# Mutating a nanobody against a cyanobacterial maturation protease

The target is the nickel-type superoxide dismutase maturation protease from Cyanophyceae, possibly just one domain of it.

Target sequence: MVLWLLRQRRRFRVVGASMLPLLEPGVEVLIDPSAYRQQRPQPGDLVVADHPRQPGLLLIKWVVYVDADGCFLQGLNAMESTDSRKFGLVPWAGLVGQVVCRLP

Starting nanobody: QVQLVETGGGLVQAGGSLRLSCAASGNISSITIMGWFRQAPGKQRELVAAIANDGNILYADSVKGRFTISRDNTKGSVYLQMNSLKPEDTAVYYCAAFGISPSGILLKYWGRGTQVTVSS

Here is the predicted structure of the unmutated complex.
């Protein structure tokens, strides 16, 4: 039942090494773009977001913490990740969706 | 199924140290990352540290240089050495484990948590 209400799923191809070893570059994930319409992200979620200073540049990162203005996002592979440590919080409007699975 | 059990929490004075342990049991073959999150009363949970099975380590900025995460890959155990503790480190600390199943499902497991209280 609930899955029917969230049917607008989107593919995202992982680019870069920021989420190694969890996600290799070139794999695809399925995202739920409606995951955060009625609720905020939680720490430990894996999300796709717009870069807050480069619209259209999509990022895949972990949620480290949230506050009133948005999410602090970080890559698992710190040496290969440009993330909120550099550009600050990602505003709520910049969230594209929650990663729900890896495609074969 | 994976179960995570934390130990090592307690009351300590500022400047002191504690070592947290997390034992994982069950089918841990798909787990690639283990780590620690914490939640202070009235605050949101936040990442503290995480370690991947390839040895890659991530720390929150607030604990860098004071906390050290380590992992016994053969046992599925993870440890957090916490030095130079401050009152703002007071929280429930949760062990967490993450991975991807053979069918591609994102796996997320949480422990019950262990209380750490740092008095001033």

The site combines strands carrying the target's Leu46, Trp62, Val100 and Arg102 with loops carrying Pro21, Leu22 and Leu76. The nanobody meets it with its framework and all three binding loops, CDR1 to CDR3. Numbering is sequential along each chain, with no antibody scheme. All structures and binding effects here are computed, not measured, and may be mistaken.

## Ala52Lys

What does a long, charged side chain do at CDR2 position 52? With Ala52Lys, predicted affinity is much lower. Lysine keeps alanine's contact with the target's Pro21 and adds a hydrogen bond to the Leu76 backbone. However, the binder's Asp54 leaves Pro21, and its Asn56 loses hydrogen bonds to target Leu76 and Asn77, suggesting that lysine displaces its neighbors.

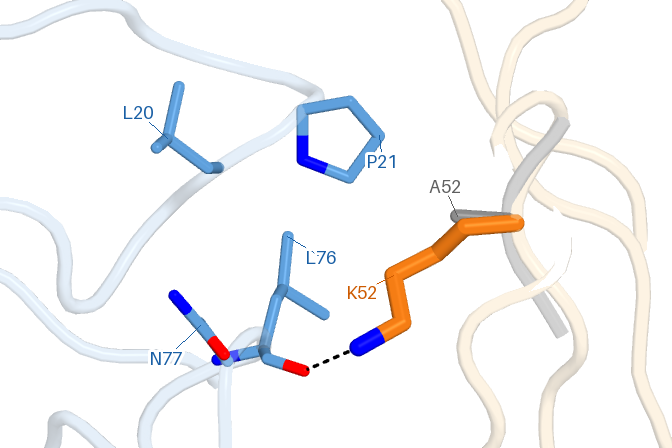
Ala52Lys near target Pro21, Leu76 and Asn77, with the old side chain gray, the new one orange and target residues blue. In every panel, a dashed line is a polar contact in that particular model; the text goes by what most predictions agree on, which may be fewer bonds.

## Asn56Tyr/Leu58His/Phe98Tyr

How do polar rings fare in CDR2 and CDR3? Asn56Tyr/Leu58His/Phe98Tyr is predicted to bind far worse. The original residues touch the target's Gly44, Trp62, Leu76 and Asn77. The mutant cannot be placed reliably on the target, so its contacts are unknown and no single mutation can be blamed.

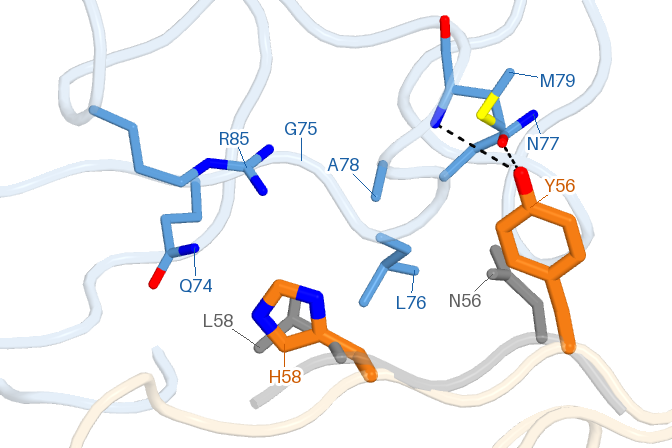
Asn56Tyr and Leu58His beside target Gln74, Leu76 and Asn77.

## Phe98Leu

What if CDR3 position 98 trades its ring for a branched chain? Phe98Leu is a better predicted binder and becomes the current lead. Phenylalanine lies against the target's Gly44 and Trp62, whereas leucine meets Leu22 and Leu46, and the binder's Lys108 now reaches Gly44. Leucine's shape may fit this hydrophobic patch more comfortably.

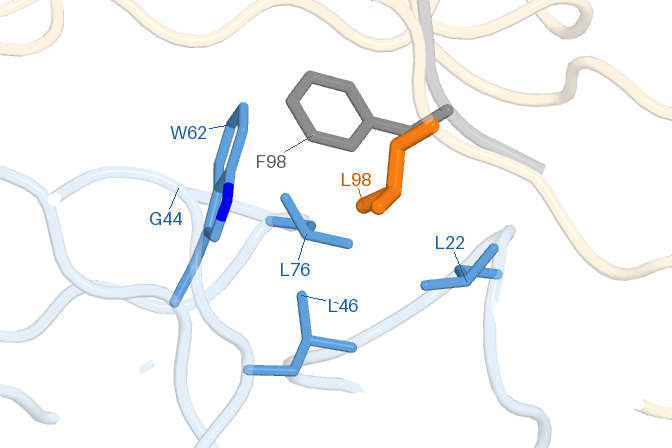
Phe98Leu among target Leu22, Gly44, Leu46 and Trp62.

## Ile57Thr/Ile100Thr/Ile105Arg

What happens when three isoleucines turn polar? The predicted effect of Ile57Thr/Ile100Thr/Ile105Arg is negative. In CDR3, Ile100 touches the target's Leu22 and Arg102, but threonine keeps only Arg102. Binder positions 57 and 105 have little contact either way, while framework contacts with target Pro43 and Trp62 drop out. Lost hydrophobic packing is a plausible cause, though the mutations cannot be separated.

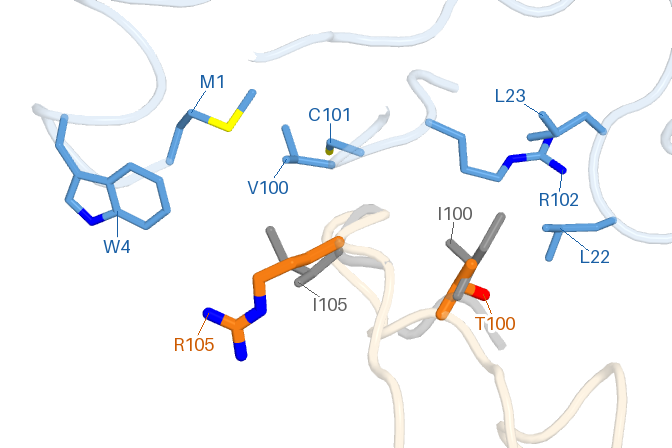
Ile100Thr and Ile105Arg near target Leu22, Val100 and Arg102.

## Leu98Met

Does flexible methionine suit position 98? Leu98Met weakens the modelled interaction. Methionine rests on the target's Trp62 and gives up Leu22 and Leu46, while the binder's Lys108 leaves Gly44. This resembles the phenylalanine arrangement, suggesting that reaching the two target leucines matters.

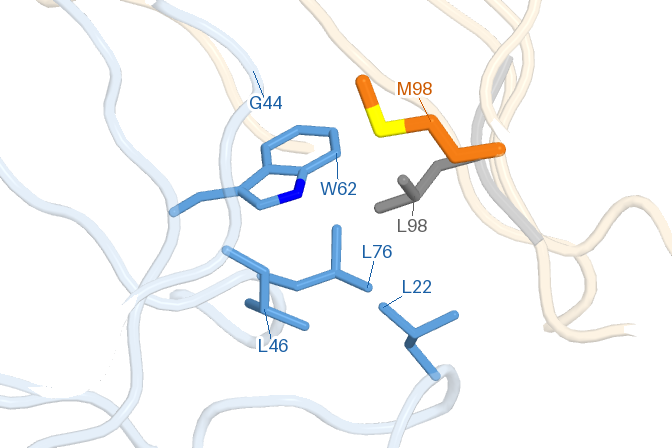
Leu98Met with target Leu22, Leu46 and Trp62.

## Leu106Ser

How does a small polar residue perform at CDR3 position 106? Predicted affinity is lower with Leu106Ser. Serine keeps the backbone hydrogen bond to the target's Val100 and sits against that residue, but loses leucine's contact with Leu46. It is probably too short to cover this nonpolar surface.

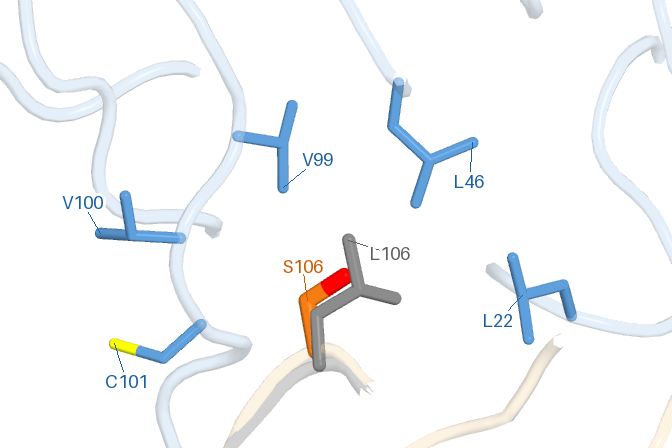
Leu106Ser beside target Leu46 and Val100.

## Leu58Arg/Leu98Met/Leu106Tyr

What comes of replacing three leucines with longer residues? Leu58Arg/Leu98Met/Leu106Tyr leaves predicted affinity about the same, and the current lead stays. In CDR2, Arg58 gives up the target's Trp62 and hydrogen-bonds to Gln74 and the Gly75 backbone, though close to the like-charged Arg85. The binder's Tyr106 adds hydrogen bonds to target Trp62 and the Gly44 backbone. These gains may offset Met98, which was unfavorable alone.

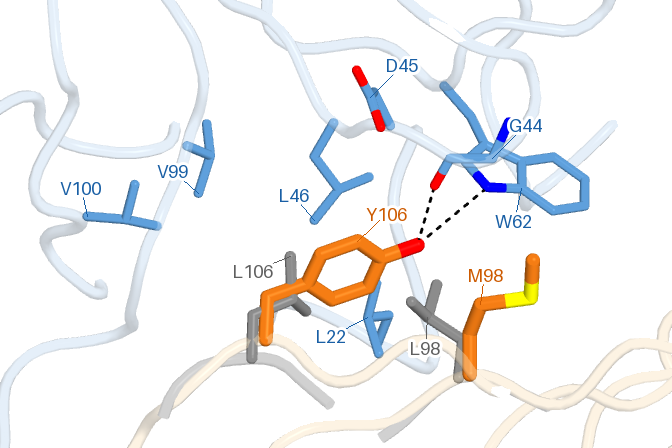
Leu106Tyr and Leu98Met among target Gly44, Leu46 and Trp62.

## Gly99Glu

What does a charged side chain bring to CDR3 position 99? Gly99Glu is a much poorer predicted binder. Glycine only grazes the target's Leu22, and glutamate finds no lasting partner. Elsewhere, the binder's Arg45 loses target Pro43 while its Leu106 gains packing. These shifts do not readily explain so large a drop.

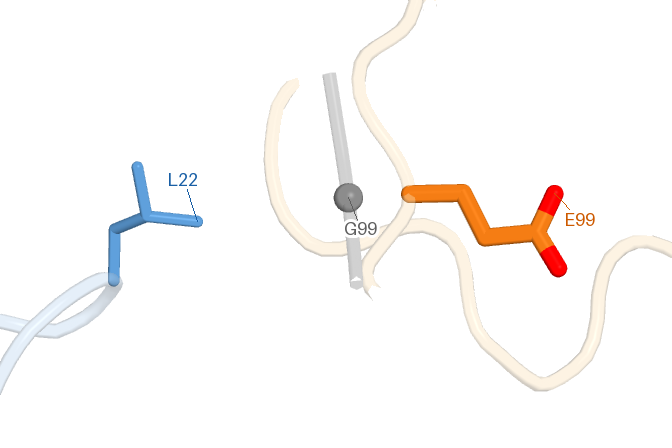
Gly99Glu near target Leu22.

## Leu106Ile

Does the branching of residue 106 matter? Leu106Ile is predicted to bind better, and joins Phe98Leu in the current lead. Isoleucine retains the contact with target Leu46 and the backbone hydrogen bond to Val100, and adds packing against Val100 and Cys101. Branching nearer the backbone seems to fit this strand more snugly.

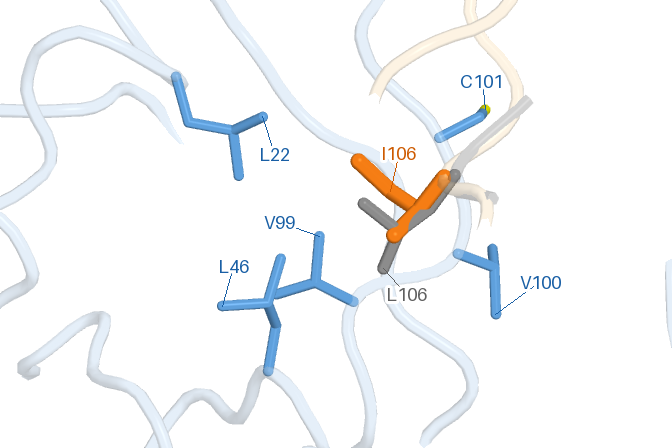
Leu106Ile beside target Leu46, Val100 and Cys101.

## Gly104Asp

What if CDR3 puts a negative charge beside the target's Arg102? Gly104Asp makes essentially no difference to predicted affinity and is not kept. Aspartate preserves glycine's backbone hydrogen bond to Arg102 and adds packing and a salt bridge. The cost of pulling water away from both charges may cancel the gain.

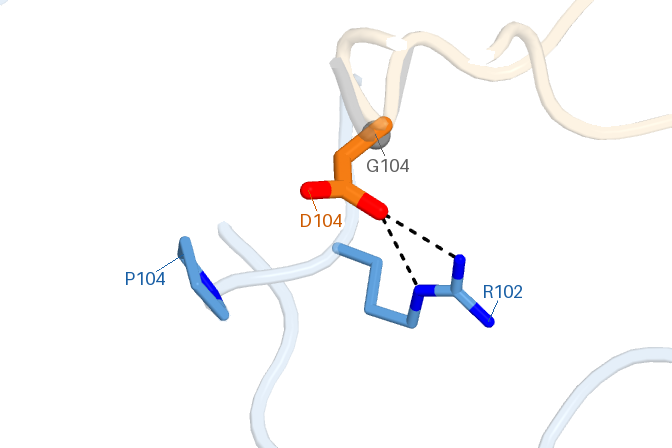
Gly104Asp with target Arg102 and Pro104.

## Leu58Val

How does a shorter residue do at CDR2 position 58? The modelled interaction gets weaker with Leu58Val. In the current lead, leucine spans the target's Trp62, Leu76 and Ala78. Valine reaches only Leu76, apparently giving up packing with nothing in exchange.

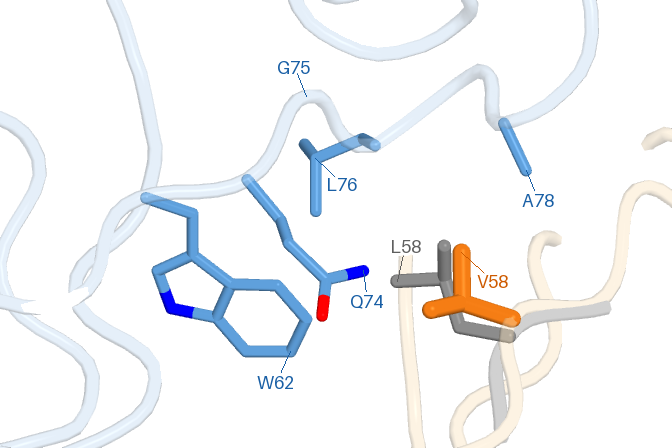
Leu58Val near target Trp62, Leu76 and Ala78.

## Ala50Val

What does extra bulk do at CDR2 position 50? Ala50Val has a strongly negative predicted effect. Alanine sits against the target's Trp62, which the larger valine only brushes. Other binder residues gain contact with that ring, but Arg45 loses target Pro43 and Ile106 loses target Leu46. Valine may change how the whole nanobody sits.

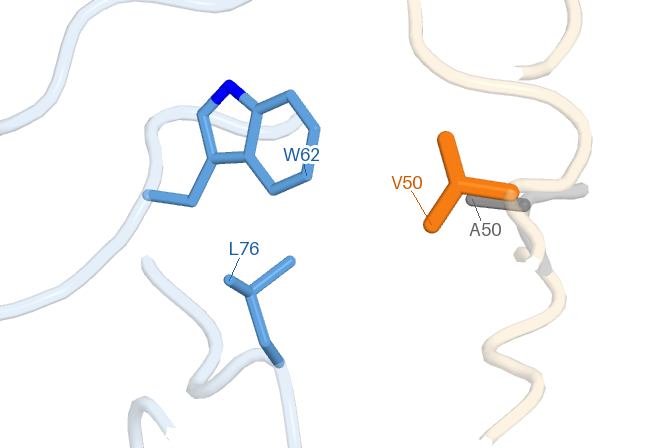
Ala50Val beside target Trp62 and Leu76.

## Leu58Val/Gly104Asp/Ile106Tyr

How do three previously seen side chains behave together? Leu58Val/Gly104Asp/Ile106Tyr is predicted to bind far worse. Val58 again touches only target Leu76, and Asp104 again pairs with Arg102. Tyr106 hydrogen-bonds to the target's Gly44 backbone but loses packing on Val100 and Cys101, and the binder's Leu98 leaves Leu22 and Leu46. The drop exceeds that from valine alone, and aspartate alone was neutral, which points to tyrosine or the combination.

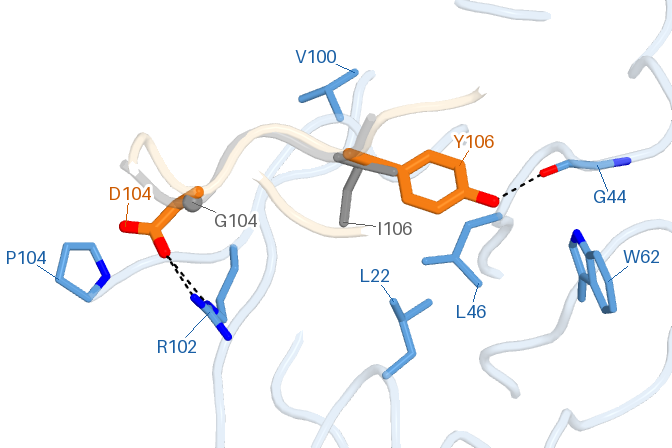
Ile106Tyr and Gly104Asp with target Gly44, Leu46, Val100 and Arg102.

## Leu58Ile

How does isoleucine compare with leucine at position 58? Predicted binding is about level with Leu58Ile, so the current lead stands. Isoleucine loses the target's Ala78 but holds Leu76 and Trp62. Set beside valine, this suggests that a nonpolar residue here needs to reach Trp62.

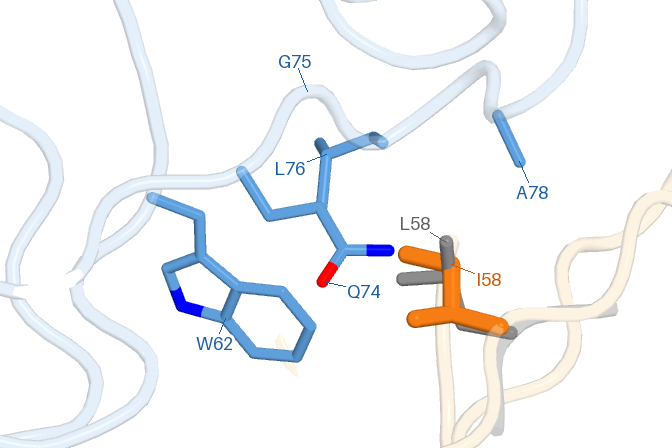
Leu58Ile near target Trp62, Leu76 and Ala78.

## Gly99Ala

What about a single methyl group at position 99? Gly99Ala lowers predicted affinity sharply. Alanine lacks even glycine's light touch on target Leu22, and the binder's Thr32, Arg45 and Ile106 lose Pro21, Pro43 and Leu46, respectively. Since glutamate fares similarly, CDR3 may need a backbone shape or tight spacing that only glycine allows.

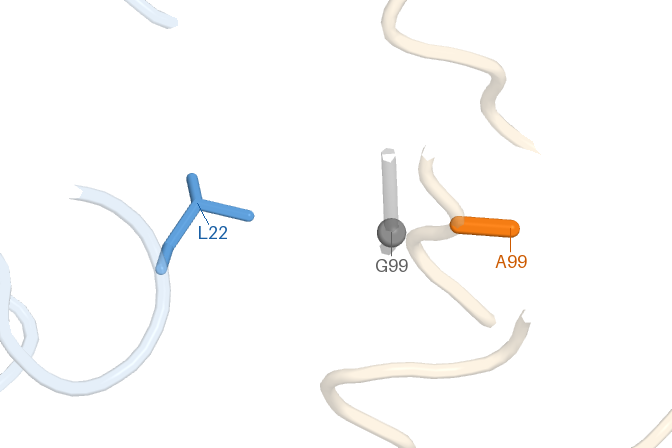
Gly99Ala near target Leu22.

## Asp54Asn/Leu58Gln/Gly104Leu

What do two amides in CDR2 and a leucine in CDR3 do? Asp54Asn/Leu58Gln/Gly104Leu strengthens the modelled interaction and becomes the current lead. Asn54 touches target Pro21 as aspartate did. Gln58 still reaches the target's Trp62, and trades packing on Leu76 and Ala78 for hydrogen bonds to Gln74 and the Gly75 and Leu76 backbones. Leu104 keeps the backbone bond to target Arg102 and lies along Arg102, Leu103 and Pro104.

Elsewhere, the binder's Leu98 gains target Trp62 and Leu76, while its Asn56 loses the bond to Leu76 and its Ile100 leaves Arg102. No trial isolates any of these mutations, so the credit belongs to the set.

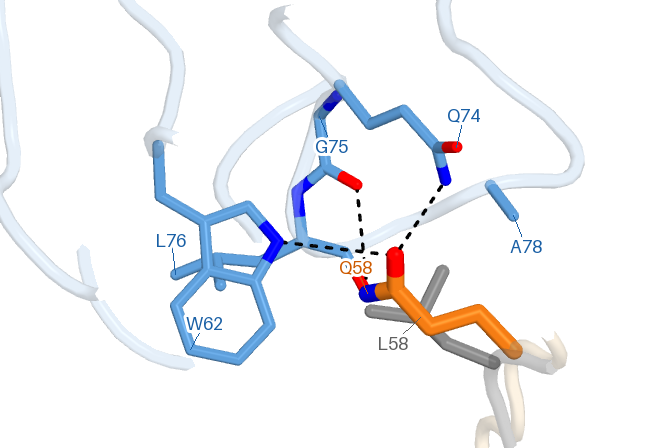
Leu58Gln among target Trp62, Gln74, Gly75 and Leu76.

## What this target wants from a binder

The best design carries Asp54Asn/Leu58Gln/Phe98Leu/Gly104Leu/Leu106Ile and is predicted to bind far better than the starting nanobody.

Final sequence: QVQLVETGGGLVQAGGSLRLSCAASGNISSITIMGWFRQAPGKQRELVAAIANNGNIQYADSVKGRFTISRDNTKGSVYLQMNSLKPEDTAVYYCAALGISPSLIILKYWGRGTQVTVSS

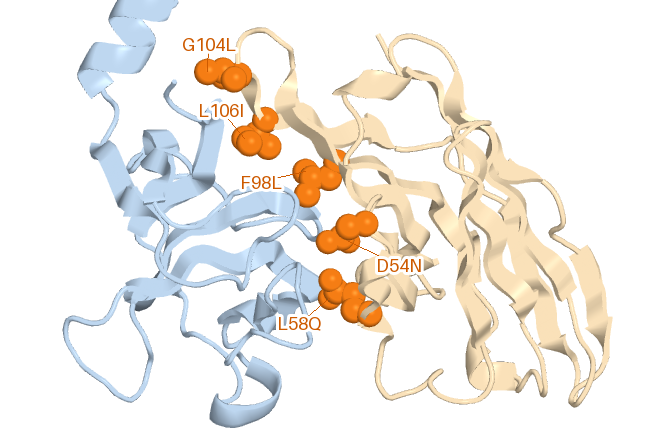
The final complex, with the target pale blue, the binder pale orange and side chains that differ from the start as orange spheres.

The predictions favor branched hydrophobic residues in CDR3: leucine at 98 against the target's Leu22 and Leu46, and isoleucine at 106 against Leu46, Val100 and Cys101. Binder positions 104 and 106 also pair with the target's backbone. At 58, they favor a side chain that reaches Trp62, with glutamine's added hydrogen bonds favored in company with Asn54 and Leu104. The binder's Phe37 and Leu47 pack around target Trp62, and its Lys108 forms a salt bridge with Asp45, though no trial tests these three.

The predictions argue against replacing Gly99, enlarging Ala50 or Ala52, shortening residue 58 or 106, or putting polar rings at 56, 58 and 98 together. An added salt bridge or hydrogen bond does not by itself raise predicted affinity here, so judge each mutation also by the contacts its neighbors keep.